Designing a nanobody against cofilin

The target is cofilin from Sclerotiniaceae: MKLQKKIKWIVYKINDEGTKVVVDTSSESADWEPFREVLVNAKALNKNKTQGKGPRYAVYDFNYDLANGEGQRTKLTFISWSPDDASTFPKMMYASTKESFKRALSGLSGDELQANDEADLEENEMLKTVSKGTAALK

The starting nanobody binder, numbered sequentially rather than by an antibody scheme, is: EVQLVESGGGLVQAGGSLRLSCAASGSTVKGLSSGWYRQAPGKQRVVVASIGPSGSTSYSNSVKGRFTISRDNAKNTVYLQMNSLKPEDTAVYYCWLLAPDLTFYWGQGTQVTVSS

Predicted structure:
Amino acid sequence: MKLQKKIKWIVYKINDEGTKVVVDTSSESADWEPFREVLVNAKALNKNKTQGKGPRYAVYDFNYDLANGEGQRTKLTFISWSPDDASTFPKMMYASTKESFKRALSGLSGDELQANDEADLEENEMLKTVSKGTAALK
Amino acid sequence: EVQLVESGGGLVQAGGSLRLSCAASGSTVKGLSSGWYRQAPGKQRVVVASIGPSGSTSYSNSVKGRFTISRDNAKNTVYLQMNSLKPEDTAVYYCWLLAPDLTFYWGQGTQVTVSS
Repeated sequence: MKLQKKIKWIVYKINDEGTKVVVDTSSESADWEPFREVLVNAKALNKNKTQGKGPRYAVYDFNYDLANGEGQRTKLTFISWSPDDASTFPKMMYASTKESFKRALSGLSGDELQANDEADLEENEMLKTVSKGTAALK
Repeated sequence: EVQLVESGGGLVQAGGSLRLSCAASGSTVKGLSSGWYRQAPGKQRVVVASIGPSGSTSYSNSVKGRFTISRDNAKNTVYLQMNSLKPEDTAVYYCWLLAPDLTFYWGQGTQVTVSS
């Protein structure tokens, strides 16, 4: 699945039936907080039919200014959200399918971000990693 | 239509070995993620092992060192070699395959029973 024009980020999930990787949410806005909220609030169905925290994949089109003033860069970046307090089965399923899912995407920068708790979803920390320290922080 | 057929299950004494097979039709296994999970009666599904597109493998802690997942592209089959079996390994074992269109396919399951 390719990122469509004007889309700034897409969040993907394995559907509750376990039959397909599908789009959960997408946005044309680069606002970080709505993106963070989708991940933080993500749910997966437990075996007993109750909901708990769930993993997700995401693709985010980072657009940042260089700290040295030499312009802007963009990086289409894969993010793996695997909250530490999610159930083991969904976490292992997302981990084992990640490589195949990434191969189905096009245009990725090659960098991957791993996030396991809310502190990992700090925008400036992710910008530092994506830019290898060259981004002007927000 | 993609189909996965498991075989190789059965009754075995503790300490014994079994090799499970997951034969695919309608899709290759080459270059795709696949794996095994198991479910005992009244218990949650537990991921057992997976093998990725490049051949990298992953195992749950409960089977690491005892089970080996492998893929034979020529036979279009994924295997689970299970050694040093314990009664807690008793379950129905299911294979799965993630197709290029991001659809999961699941097998029908094969019963493994480990007696003490």

All structures and outcomes here are computed predictions, not experimental measurements.

Problem: Binder S56, in CDR2, grazes target E99. Does S56->N strengthen predicted binding?

Solution: No, it stays about the same, and the starting design remains the running best. N56 makes no lasting contact, so this position probably contributes little.

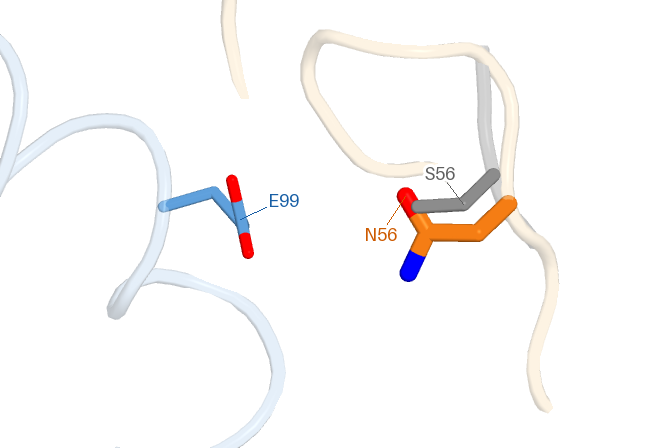
S56->N near target E99, with the old side chain gray, the new one orange and target residues blue. Throughout, dashed lines are the polar contacts of just the one model drawn; the text follows the consensus of the predictions, so the two can differ.

Problem: Binder S33, in CDR1, hydrogen-bonds to target S96 and S100, while P100, in CDR3, brushes target A104. Would a variant with S33->R and P100->I be preferred over the running best?

Solution: No, the running best is predicted to bind better. The variant has no reliable placement. Arginine may crowd the serine's site, but neither replacement is tested alone.

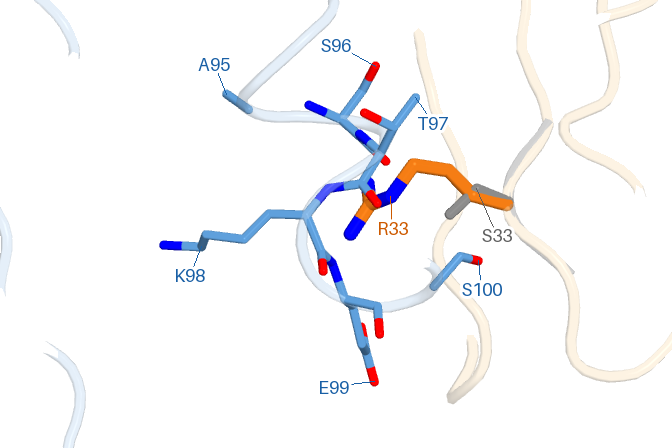
S33->R laid onto the earlier pose, beside target S96, T97 and S100.

Problem: In CDR3, binder D101 grazes target K20, and L102 pairs backbones with target V21 while resting against V21, F101 and A104. Would adopting D101->Y and L102->R improve our hit?

Solution: No, the prediction is a setback. No dependable pose emerges. A charge may suit leucine's greasy surroundings poorly, though the tyrosine could also be responsible.

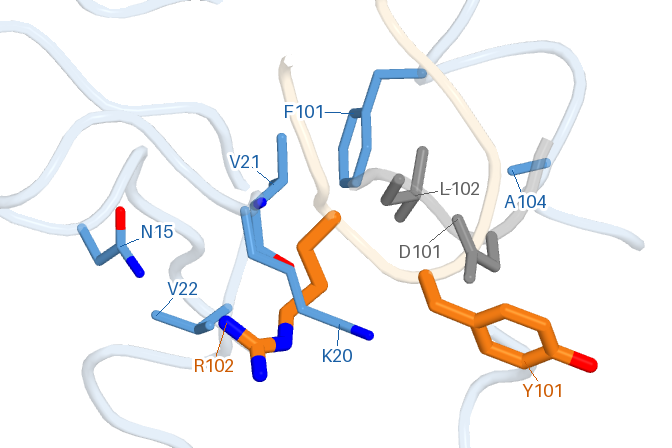
D101->Y and L102->R laid onto the earlier pose, near target K20, V21, F101 and A104.

Problem: In CDR2, binder P53 lies against target E99, S100 and R103, and S54 hydrogen-bonds to E99. Is P53->R with S54->Y a predicted gain, a loss or neutral?

Solution: Neutral, so neither is kept. The binder docks differently and neither new residue holds a contact, so the tie says little about their fit in the original pose.

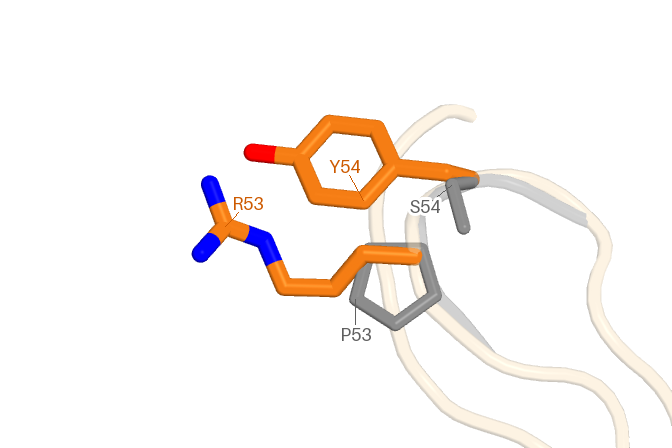
P53->R and S54->Y, with the old binder laid onto the new pose and no target residue close enough to draw.

Problem: Binder S34, in CDR1, has no stable contact, and L98, in CDR3, touches target T97. With S34->A and L98->F, is the binder predicted to bind worse?

Solution: No, better, and this becomes the running best. F98 reaches target V21, T97, S100 and F101, while A34 makes no stable contact. Binder L102 trades packing against target V21 and A104 for M1, and binder W106 leaves target M93. The ring plausibly fills a partly hydrophobic space, although the replacements are not separated.

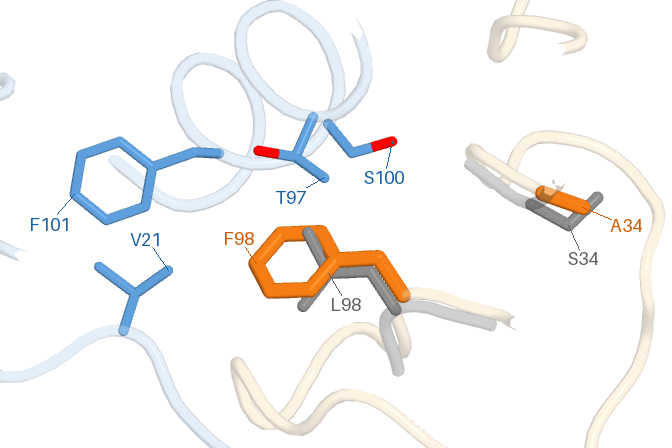
L98->F, made with S34->A, among target V21, T97, S100 and F101.

Problem: Binder F98 has those four partners, and T103, also in CDR3, leans on target K20. Are F98->P and T103->V expected to increase affinity?

Solution: No, a large decrease is expected, and both are dropped. The pose becomes uncertain. Proline removes the ring and may distort the loop, while valine removes a hydroxyl; either could matter.

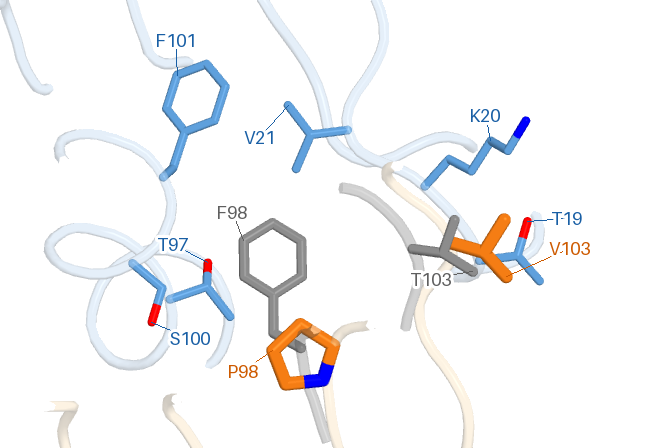
F98->P and T103->V laid onto the earlier pose, near target K20, V21, T97 and F101.

Problem: Binder L32, in CDR1, only skims target S100. Does L32->E strengthen predicted binding?

Solution: Yes, greatly, giving a new running best. E32 forms a salt bridge with target R103, so an underused hydrophobic side chain gives way to a complementary charge, the likely benefit. Binder D101 and T103 also gain hydrogen bonds to target K20, and binder S33 meets target T97, while binder F104 loses K20.

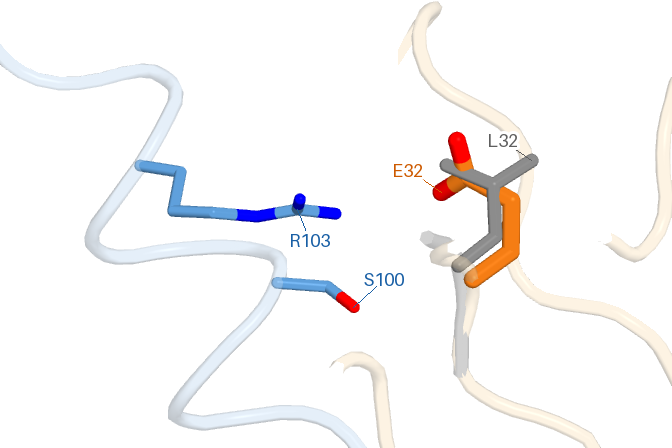
L32->E beside target S100 and R103.

Problem: Binder S33 bonds to target S96 and S100 and touches T97, while binder P53 rests on target E99, S100 and R103. Would a variant with S33->R and P53->Q be preferred?

Solution: No, the prediction favors the running best. R33 retains bonds to S96 and S100 but loses the T97 contact and its own backbone bond to S100. Q53 hydrogen-bonds to R103 but gives up proline's packing. These long side chains may fit less snugly, though the blame cannot be divided.

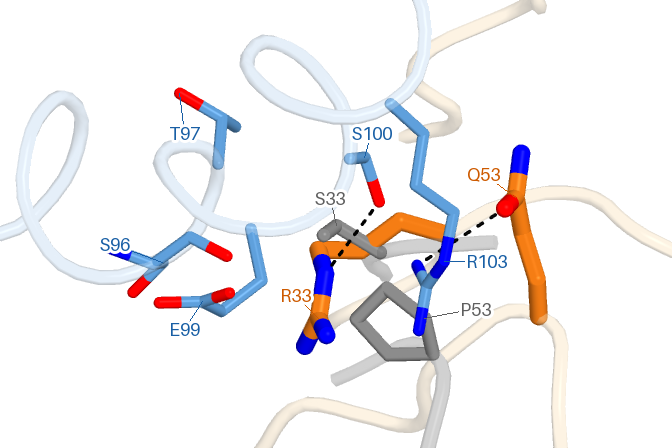
S33->R and P53->Q against target S96, T97, E99, S100 and R103.

Problem: Binder S54 now barely reaches target E99, and binder L102 touches target M1 and F101 and pairs backbones with V21. Would switching to S54->R and L102->G improve our hit?

Solution: No, it is a computed setback. The pose shifts, R54 finds no lasting partner, and G102 merely brushes target Y12, V21 and V23. Glycine may loosen a CDR3 anchor, but arginine could contribute too.

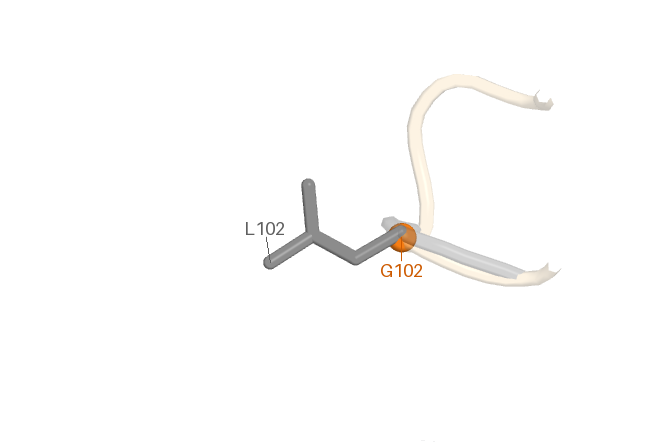
L102->G, with the old binder laid onto the new pose and no target residue close enough to draw.

Problem: Binder P53 sits against target E99, S100 and R103. Is P53->L a predicted gain, a loss or neutral?

Solution: A large loss, so proline stays. L53 touches only E99, and binder D101 and T103 lose their bonds to target K20. In this pose, proline's compact ring probably fits the helix and shapes CDR2 better.

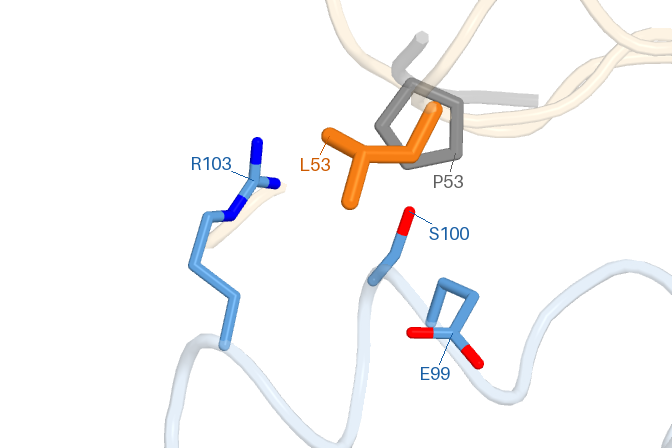
P53->L beside target E99, S100 and R103.

Problem: With binder P53 still against those three target residues, is P53->F predicted to bind worse?

Solution: Yes, much worse, and it is discarded. F53 touches E99 and R103 and bonds to E99 through its backbone, but loses S100. As with leucine, hydrophobic bulk seems a poor substitute on this polar patch.

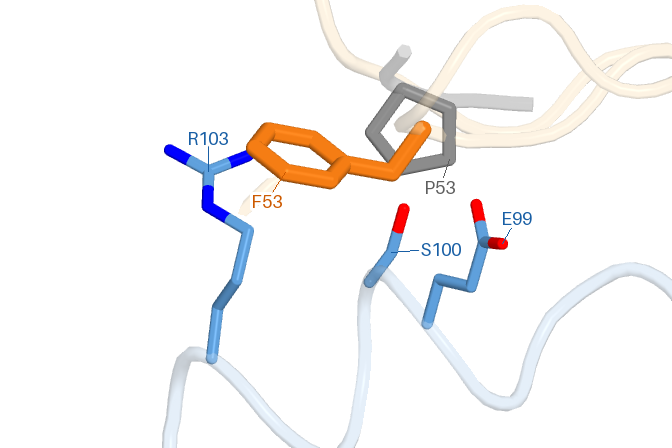
P53->F beside target E99, S100 and R103.

Problem: Binder S58, in CDR2, has no consistent target contact. Is S58->I expected to increase affinity?

Solution: Yes, an increase is expected, and the variant becomes the running best. I58 settles against target M92 and A95, although binder S33 loses target T97. Isoleucine probably covers nonpolar helix surface that serine cannot reach.

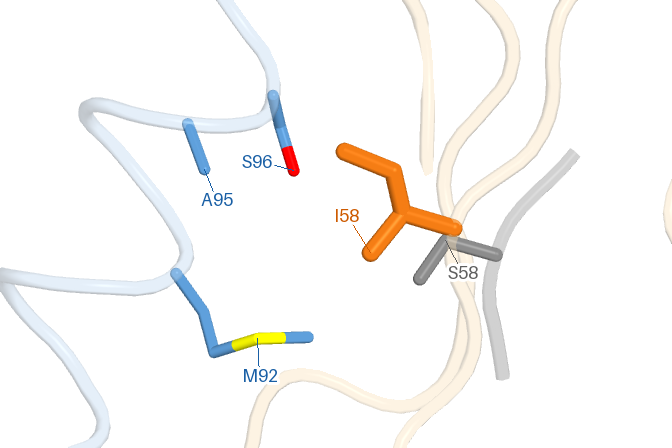
S58->I near target M92, A95 and S96.

Problem: Binder L102 pairs backbones with target V21 and touches target F101. Does L102->W strengthen predicted binding?

Solution: No, it stays about the same, so leucine is retained. W102 keeps the backbone bond and touches target Y12, V21, F101, A104 and L105. The contacts do not explain why this wider reach brings no advantage.

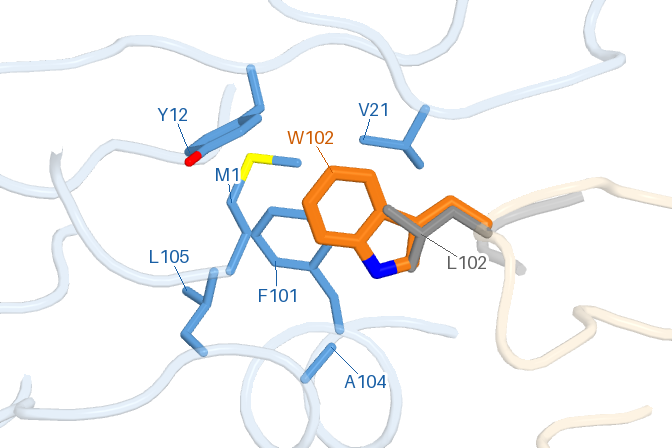
L102->W among target M1, Y12, V21, F101, A104 and L105.

Problem: Binder F104, in CDR3, nestles against target I14, G18, T19, M93 and T97 and pairs backbones with T19. Would F104->I be preferred over the running best?

Solution: No, the running best is predicted to bind far better. I104 keeps I14, G18 and T19 but loses M93 and T97. Binder R45, S54 and I58 also lose contacts, although binder E32 gains a bond to target S100. Isoleucine seems too short to bridge from the target's strand and loop to its helix.

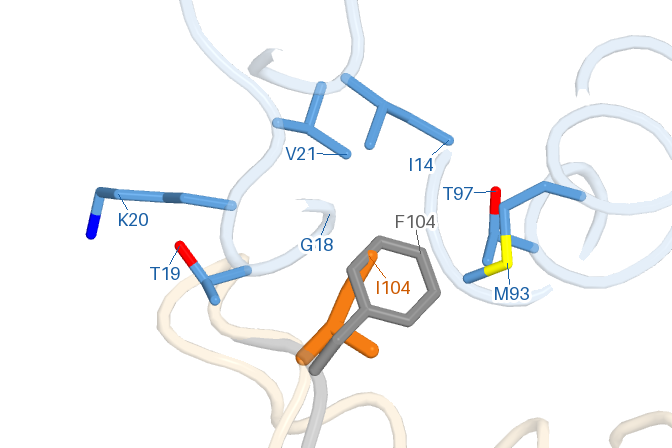
F104->I among target I14, G18, T19, M93 and T97.

Problem: Binder F98 contacts target V21, T97, S100 and F101. Would taking F98->G improve our hit?

Solution: No, a major setback is predicted. The binder docks differently, with G98 only grazing target M1 and A104. This lone replacement suggests that side-chain bulk here helps hold the pose.

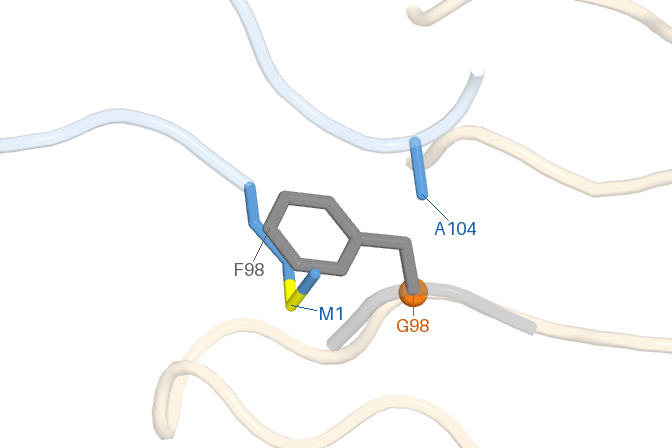
F98->G, with the old binder laid onto the new pose, near target M1 and A104.

The best design carries L32->E, S34->A, L98->F and S58->I, and has a confidently modelled interface and far better predicted binding than the start: EVQLVESGGGLVQAGGSLRLSCAASGSTVKGESAGWYRQAPGKQRVVVASIGPSGSTIYSNSVKGRFTISRDNAKNTVYLQMNSLKPEDTAVYYCWLFAPDLTFYWGQGTQVTVSS

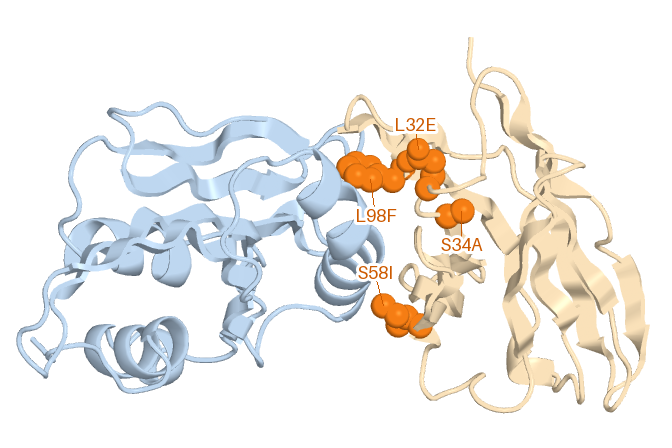
The final complex, with the target pale blue, the binder pale orange and the changed side chains as orange spheres.

The predictions favor aromatic rings at binder 98 and 104, bridging the target's helix around T97 to V21 and I14, and a hydrophobic side chain at binder 58 against target M92 and A95. Binder 102 accepts leucine or tryptophan, both keeping the backbone pairing with target V21. Binder Y37, R45, V47, W96 and W106, untested in these rounds, cover target F89 and M93.

Along the polar stretch from target S96 to R103, the models favor a small serine at binder 33, proline at 53 and glutamate at 32, although its salt bridge to R103 is not a consistent contact in the final model. They argue against leucine or phenylalanine at binder 53, glycine at 98 and isoleucine at 104. Arginine at binder 33, proline at 98, and arginine or glycine at 102 also look unfavorable, but only on the evidence of paired replacements.